User: The target is a probable glycine cleavage system H protein from the Asgard group, possibly a single domain of it.

Target sequence: MVKVQKDTELYDVPDDLLYVQFIGTVGHVWVRLENGKARVGITDYGQKQLKEIVYVEVPSTGSEVEMLVFEGENPKSKPIGTIESQKTSIELFSPISGKIEEINDEIEDNPSIINQDPYDDGWIALIDPSNLENEKEKLWTAEKYAQELENL

Starting binder sequence: MKELIAKLKDKIAKFARNKRDFAGWFNNAADAGDYEVALHIYLVSLKMVGMYERKFEALRREMEAAQ

Here is the predicted structure of the unmutated complex.
């Protein structure tokens, strides 16, 4: 477990996960590779910036998604959903290209599970990757994500 | 039918555990003069209503298929 101190807050970064590149508030998505599939959710940093999550718009099972990439500082890829708190919303982006195989059923009725357990029970989607070998090399390690998070 | 009723009881229990007090949150924001936050809370409540209307339609189709 890597930990990042920013101001008065401490953020957890599991060292056994991969992370999509972020710019500002865009990104902050983790990936767990499981038997050729990719389980994804938002990071501890991401959920703490939102505070209590009250609604999540998720993609349908079978939806095609594209890995988050940037053109300059702007996301080029389409968001796959939204995550809403009392004060703000963020767009959810996929960390990997593929097809949505499964959505966490708990999210609809208990979206705050993402706050409580972002890296385990708070997972959002399971993806069947279409370009895993090439795309996983573009994903950040926990050390790289933590380093970039310190500079944010 | 019994299986469907059991599923609905579970969904209601999950919904009840999630204490999303949109009205209280709206009033607190409005009383503090945070009108953009109050509007945001209202708009999210409309998204949630839309989600549950879609769940209702899906459930109605499931009930028809079970008959």

All structures and binding changes here are computed predictions, not laboratory measurements.

Tyr52, in the binder's second helix, hydrogen-bonds to the target's Asp109. With Y52K, would the binder hold the target more firmly?

Model: No, less firmly, by prediction. The mutant has no reliable binding pose. Lysine could in principle pair with aspartate, so tyrosine's shape and hydrogen bond probably matter more here than positive charge.

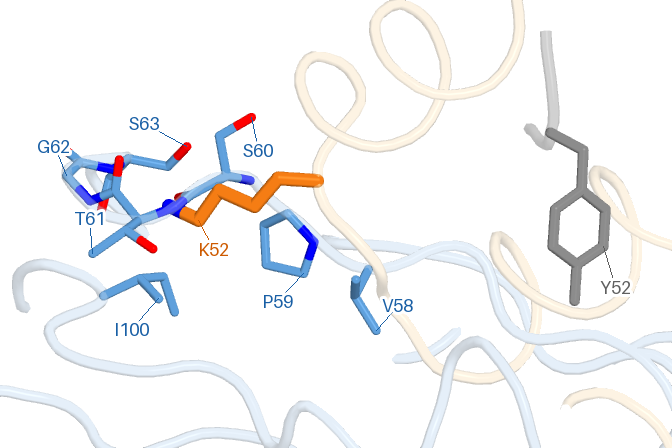
Y52K overlaid on the parent pose near target Val58, Pro59 and Ser60, with the old side chain gray, the new one orange and target residues blue. Only one of the repeated predictions is pictured each time, with dashes for its possible hydrogen bonds; the discussion ignores those that don't recur across predictions.

User: Binder Val37, in the same helix, rests against target Lys87. Judge the V37Y mutant: does predicted binding drop?

Model: Yes, it drops, and the binder cannot be placed with confidence. Tyrosine's large ring may not fit beside the target loop carrying Lys87.

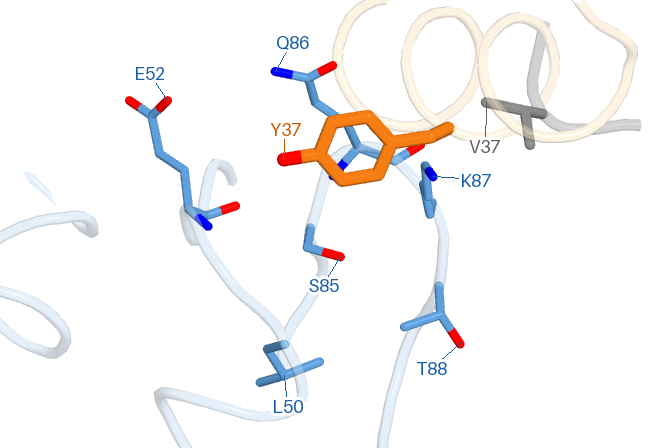
V37Y overlaid on the parent pose, with target Gln86, Lys87 and Thr88.

User: Lys14, in the binder's first helix, only grazes target Glu106 and Asp109. Is K14N affinity-enhancing, affinity-reducing or neutral?

Model: Strongly affinity-enhancing in the prediction, so this mutant becomes the parent sequence, the basis for further substitutions. Asn14 sits against Asp109 and hydrogen-bonds to it, suggesting that a short amide suits this spot better than a long, mobile lysine.

The gain comes despite apparent costs. Binder Asn18 no longer packs against target Asn110, binder Arg20 lets go of target Val54, and binder Asp10 comes close to the similarly charged Asp109.

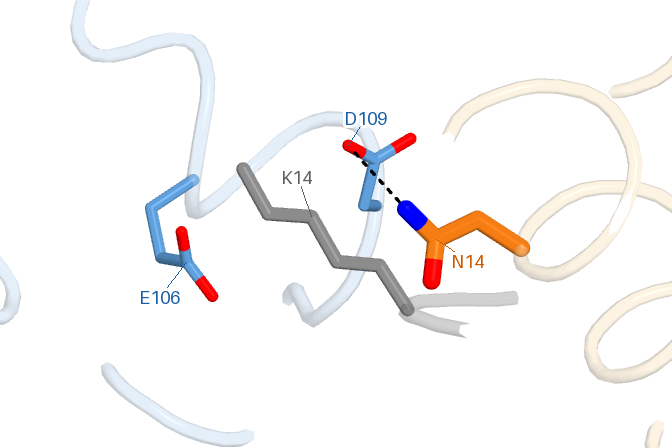
K14N with target Glu106 and Asp109.

User: Binder Phe22, in the first helix, lies against target Val54. Is F22A likely to harm binding?

Model: Yes, it is predicted to be very harmful, and no dependable pose emerges. Alanine's methyl group probably cannot cover the nonpolar valine as the ring does.

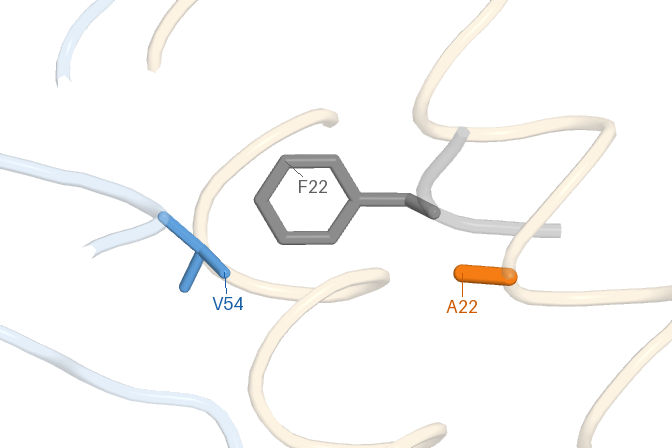
F22A overlaid on the parent pose, with target Val54.

User: Nearby, binder Trp25 contacts target Val54 and Gln86. Would W25E give a firmer hold?

Model: No, the predicted hold is far weaker, and the binder's position becomes uncertain. Glutamate removes a broad aromatic surface and would put negative charge near Val54 and the target's Glu52, both plausible penalties.

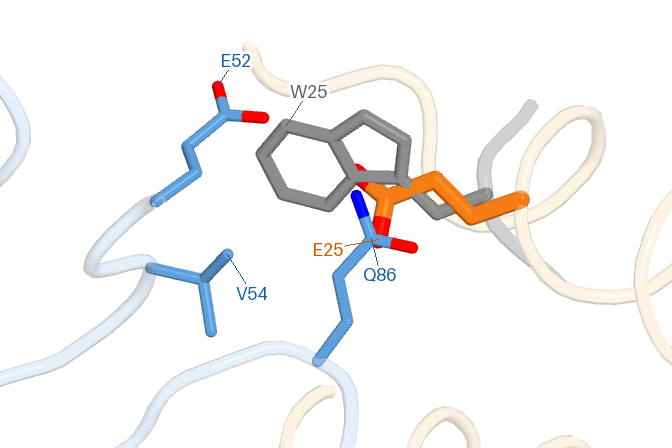
W25E overlaid on the parent pose, with target Glu52, Val54 and Gln86.

User: Binder Ile41, in the second helix, also touches target Gln86. Does binding drop with I41S?

Model: Yes, predicted binding falls sharply, with no trustworthy pose. Small, polar serine likely leaves a gap where isoleucine supplies nonpolar bulk.

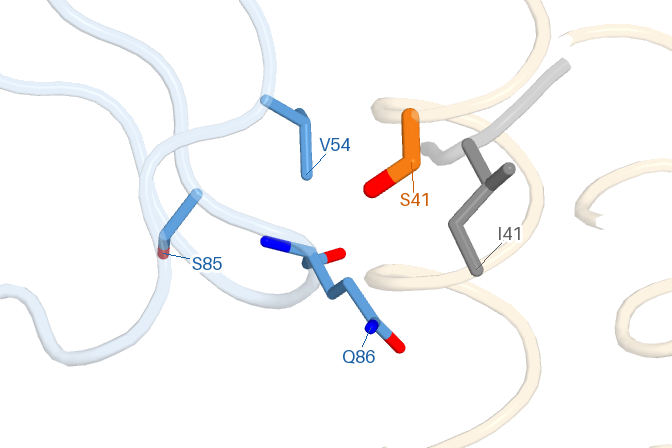
I41S overlaid on the parent pose, with target Val54, Ser85 and Gln86.

User: Further along that helix, binder Met51 leans on target Glu108. How would you classify M51F?

Model: As strongly affinity-reducing, according to the prediction. No convincing pose is found. Methionine can bend to fit its surroundings, whereas a rigid ring may be hard to accommodate near target Tyr55 and Glu108.

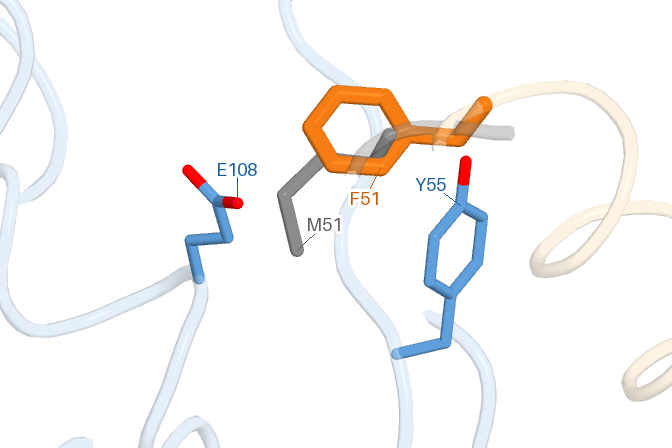
M51F with target Tyr55 and Glu108.

User: Binder Arg17, in the first helix, hydrogen-bonds to target Asn110. Is R17N likely to be harmful?

Model: Yes, a large loss is predicted. Asn17 makes no lasting contact with the target, probably because it lacks arginine's reach. Binder Lys11 also stops packing against target Asp109.

Binder Arg20 regains target Val54 and bonds to the backbone of target Glu108, and binder Asp10 no longer sits close to Asp109, but these changes do not compensate.

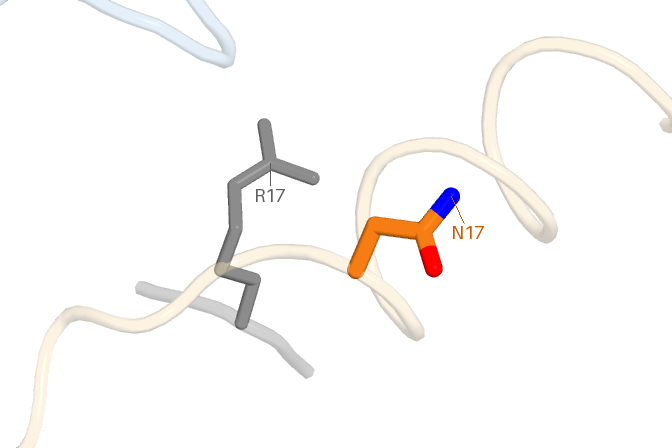
R17N with the parent binder overlaid on the mutant's pose, and no target residue near enough to draw.

User: Back to binder Ile41, which packs against target Gln86. Would I41H make the binder hold on more firmly?

Model: No, much less firmly in the prediction, which yields no reliable pose. Histidine has more bulk than serine but is flat and polar. Together, the two mutants suggest that this position needs an aliphatic side chain.

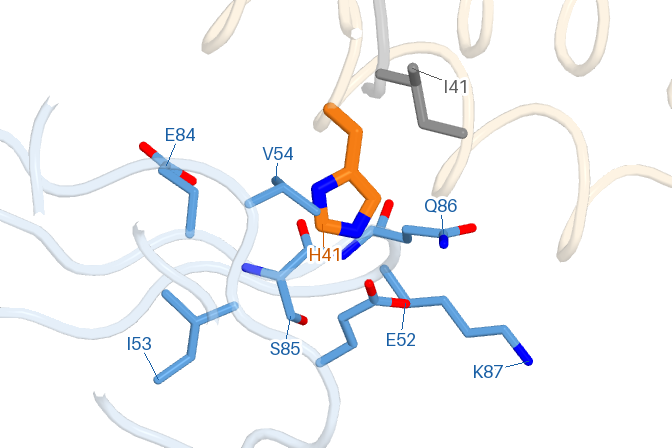
I41H overlaid on the parent pose, with target Val54, Glu84, Ser85 and Gln86.

User: Binder Tyr52 still hydrogen-bonds to target Asp109 in the parent sequence. Judge Y52V: does binding drop?

Model: Yes, it is predicted to drop steeply. Val52 has no consistent target contact, a loss not offset by binder Met51 touching target Tyr55 or by binder Asp10 losing its close approach to Asp109. With lysine also faring worse, the site seems to favor a ring that delivers a hydroxyl to Asp109.

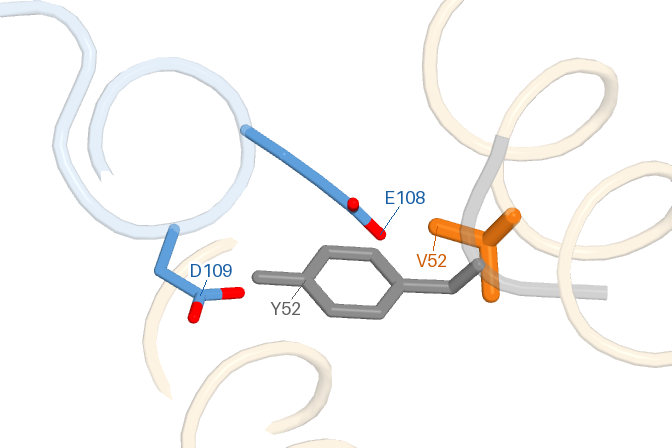
Y52V with target Glu108 and Asp109.

User: Binder Ile12, in the first helix, has no regular contact with the target. Is I12E enhancing, reducing or neutral?

Model: It is predicted to enhance affinity, and the parent sequence now carries both K14N and I12E. Glu12 makes no regular target contact either, so the contacts do not explain the gain. An indirect effect on the binder's own helix is possible.

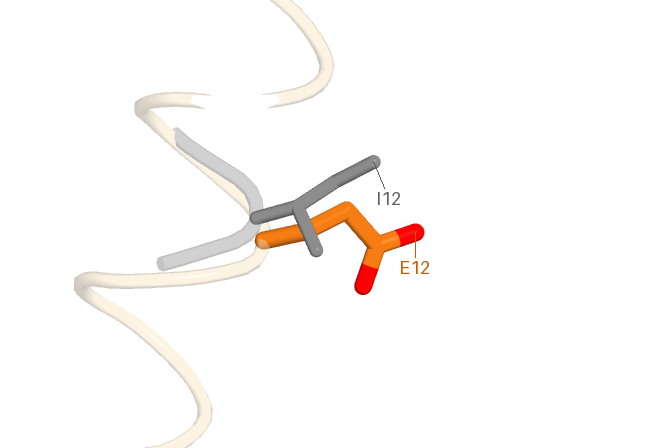
I12E, with no target residue close enough to be shown.

User: Binder Ile41 still sits against target Gln86. Is I41L likely to hurt binding?

Model: No, it is predicted to be neutral, and the parent sequence keeps isoleucine. Leu41 makes the same contact with Gln86. Unlike serine and histidine, it preserves both size and aliphatic character, which appear to count for more than the exact branching.

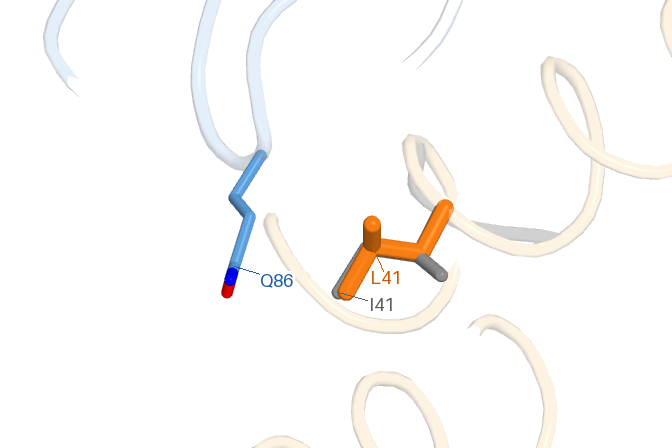
I41L with target Gln86.

User: Binder Phe22 covers target Val54. With F22P, would the hold be firmer?

Model: No, it is expected to be far weaker, and the pose is left unresolved. Like alanine, proline removes the aromatic ring that covers Val54. It also lacks a backbone NH and may distort the first helix.

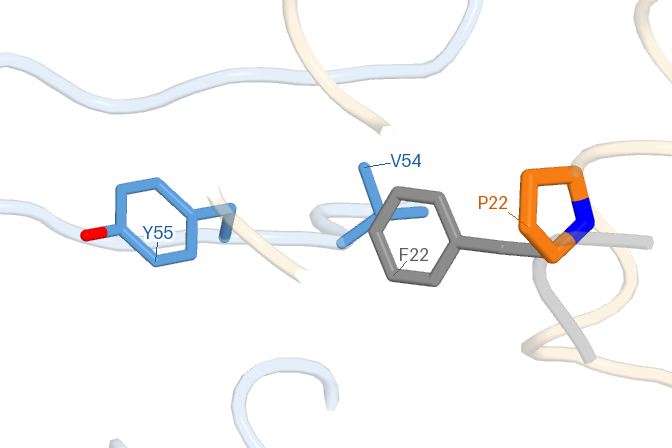
F22P with target Val54 and Tyr55.

User: Binder Lys47, in the second helix, lies along target Tyr55 and forms a salt bridge with target Glu84. Does binding drop with K47L?

Model: No, predicted binding holds steady, and the substitution is not carried forward. Leu47 keeps the Tyr55 contact but gives up the salt bridge, and another between binder Lys11 and target Glu108 also disappears. Packing against Tyr55 seems sufficient here without a positive charge.

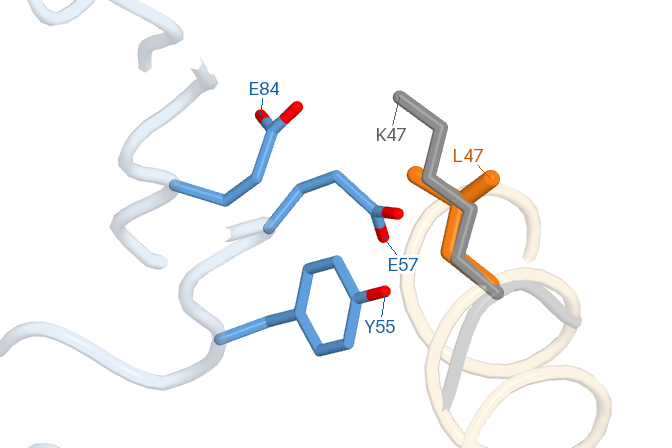
K47L with target Tyr55, Glu57 and Glu84.

User: Starting again from binder Lys47, with its contacts to target Tyr55 and Glu84, how would you classify K47E?

Model: As strongly affinity-reducing in the prediction, although Glu47 still touches Tyr55. Since leucine loses the same salt bridge harmlessly, the likely cause is the new negative charge near target Glu84 and Glu57. Removing an attraction and adding a repulsion can have very different costs.

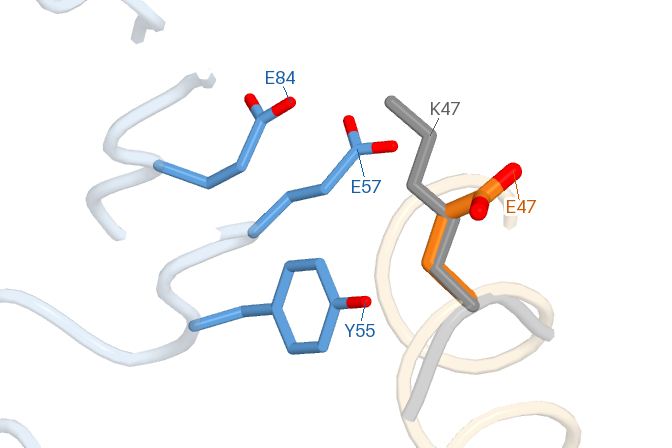
K47E with target Tyr55, Glu57 and Glu84.

User: Binder Trp25 spans target Val54 and Gln86. Is W25Y likely to be harmful?

Model: No, the prediction is neutral, and tryptophan stays. Tyr25 retains both contacts and adds a hydrogen bond to target Glu52, without a net gain. Set beside the glutamate mutant, this suggests that an aromatic face is what matters.

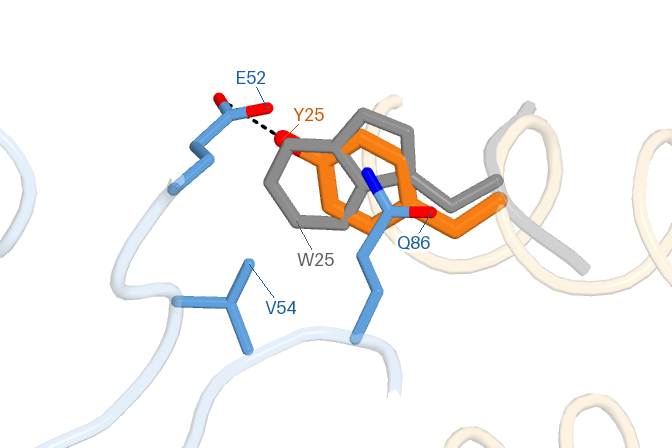
W25Y with target Glu52, Val54 and Gln86.

User: Binder Met51 packs against target Glu108. Would M51R hold the target more firmly?

Model: No, about as firmly as before, by prediction, so the parent sequence is unchanged. Arg51 touches Glu108 and target Tyr55, and hydrogen-bonds to the backbone of target Val56. Arginine shares methionine's long, flexible chain, which may be why it is tolerated where phenylalanine is not.

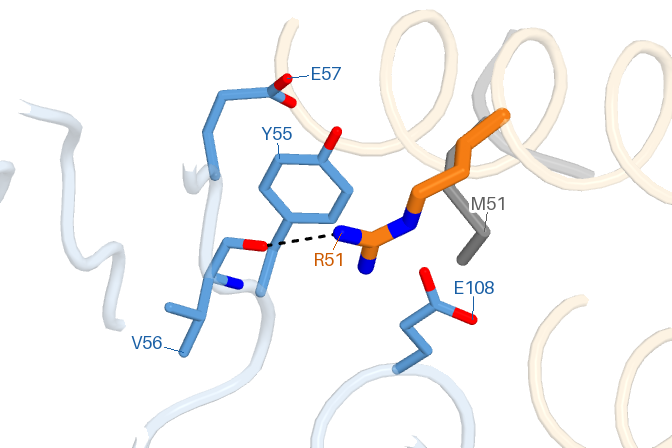
M51R with target Tyr55, Val56 and Glu108.

User: Binder Val37 rests on target Lys87. Judge V37D: does binding drop?

Model: No, it holds steady in the prediction, and valine is retained. Asp37 trades the packing contact for a salt bridge with Lys87, apparently an even exchange. Given the loss with tyrosine in the starting binder, compact size may matter more here than polarity.

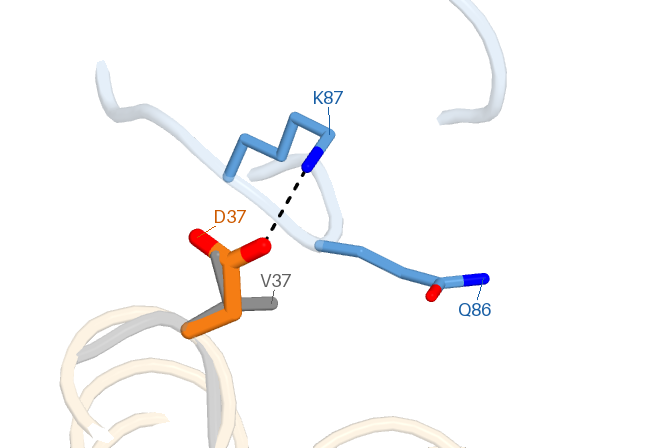
V37D with target Gln86 and Lys87.

User: Which design comes out best, and what does this target want from a binder?

Model: The best design combines I12E and K14N. It has a confidently modelled interface and is predicted to bind far better than the starting binder.

Final binder sequence: MKELIAKLKDKEANFARNKRDFAGWFNNAADAGDYEVALHIYLVSLKMVGMYERKFEALRREMEAAQ

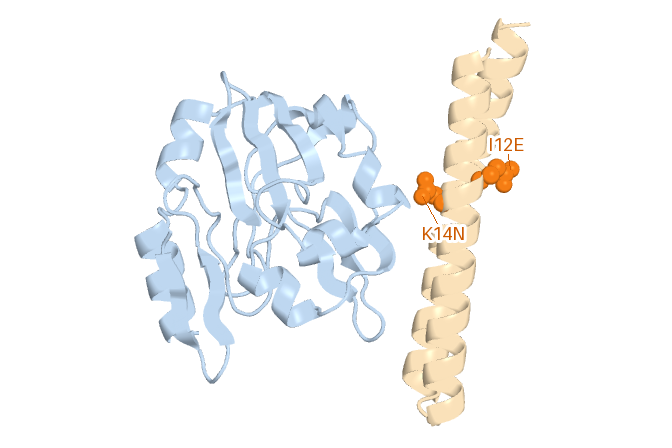
The final complex, with the target pale blue, the binder pale orange and the substituted side chains, Glu12 and Asn14, as orange spheres.

The predictions favor hydrogen bonds around target Asp109 and Asn110, supplied by the binder's short Asn14, long Arg17 and aromatic Tyr52. They also favor close packing on target Val54 and Gln86, using phenylalanine at binder position 22, tryptophan or tyrosine at 25, and isoleucine or leucine at 41. Away from the interface, glutamate is preferred to isoleucine at 12, for reasons that remain unclear.

Other binder positions allow some choice: compact valine or aspartate at 37 beside target Lys87, lysine or leucine at 47 against target Tyr55, and flexible methionine or arginine at 51 by target Glu108. The binder's Lys11, Asn18, His40, Val44, Met48 and Lys55 also make contacts, but their preferences are untested.

The predictions argue against shortening Arg17, removing the aromatic rings at 22, 25 or 52, placing polar residues at 41, adding bulky rings at 37 or 51, and putting negative charge at 47, where the binder faces the target's glutamates.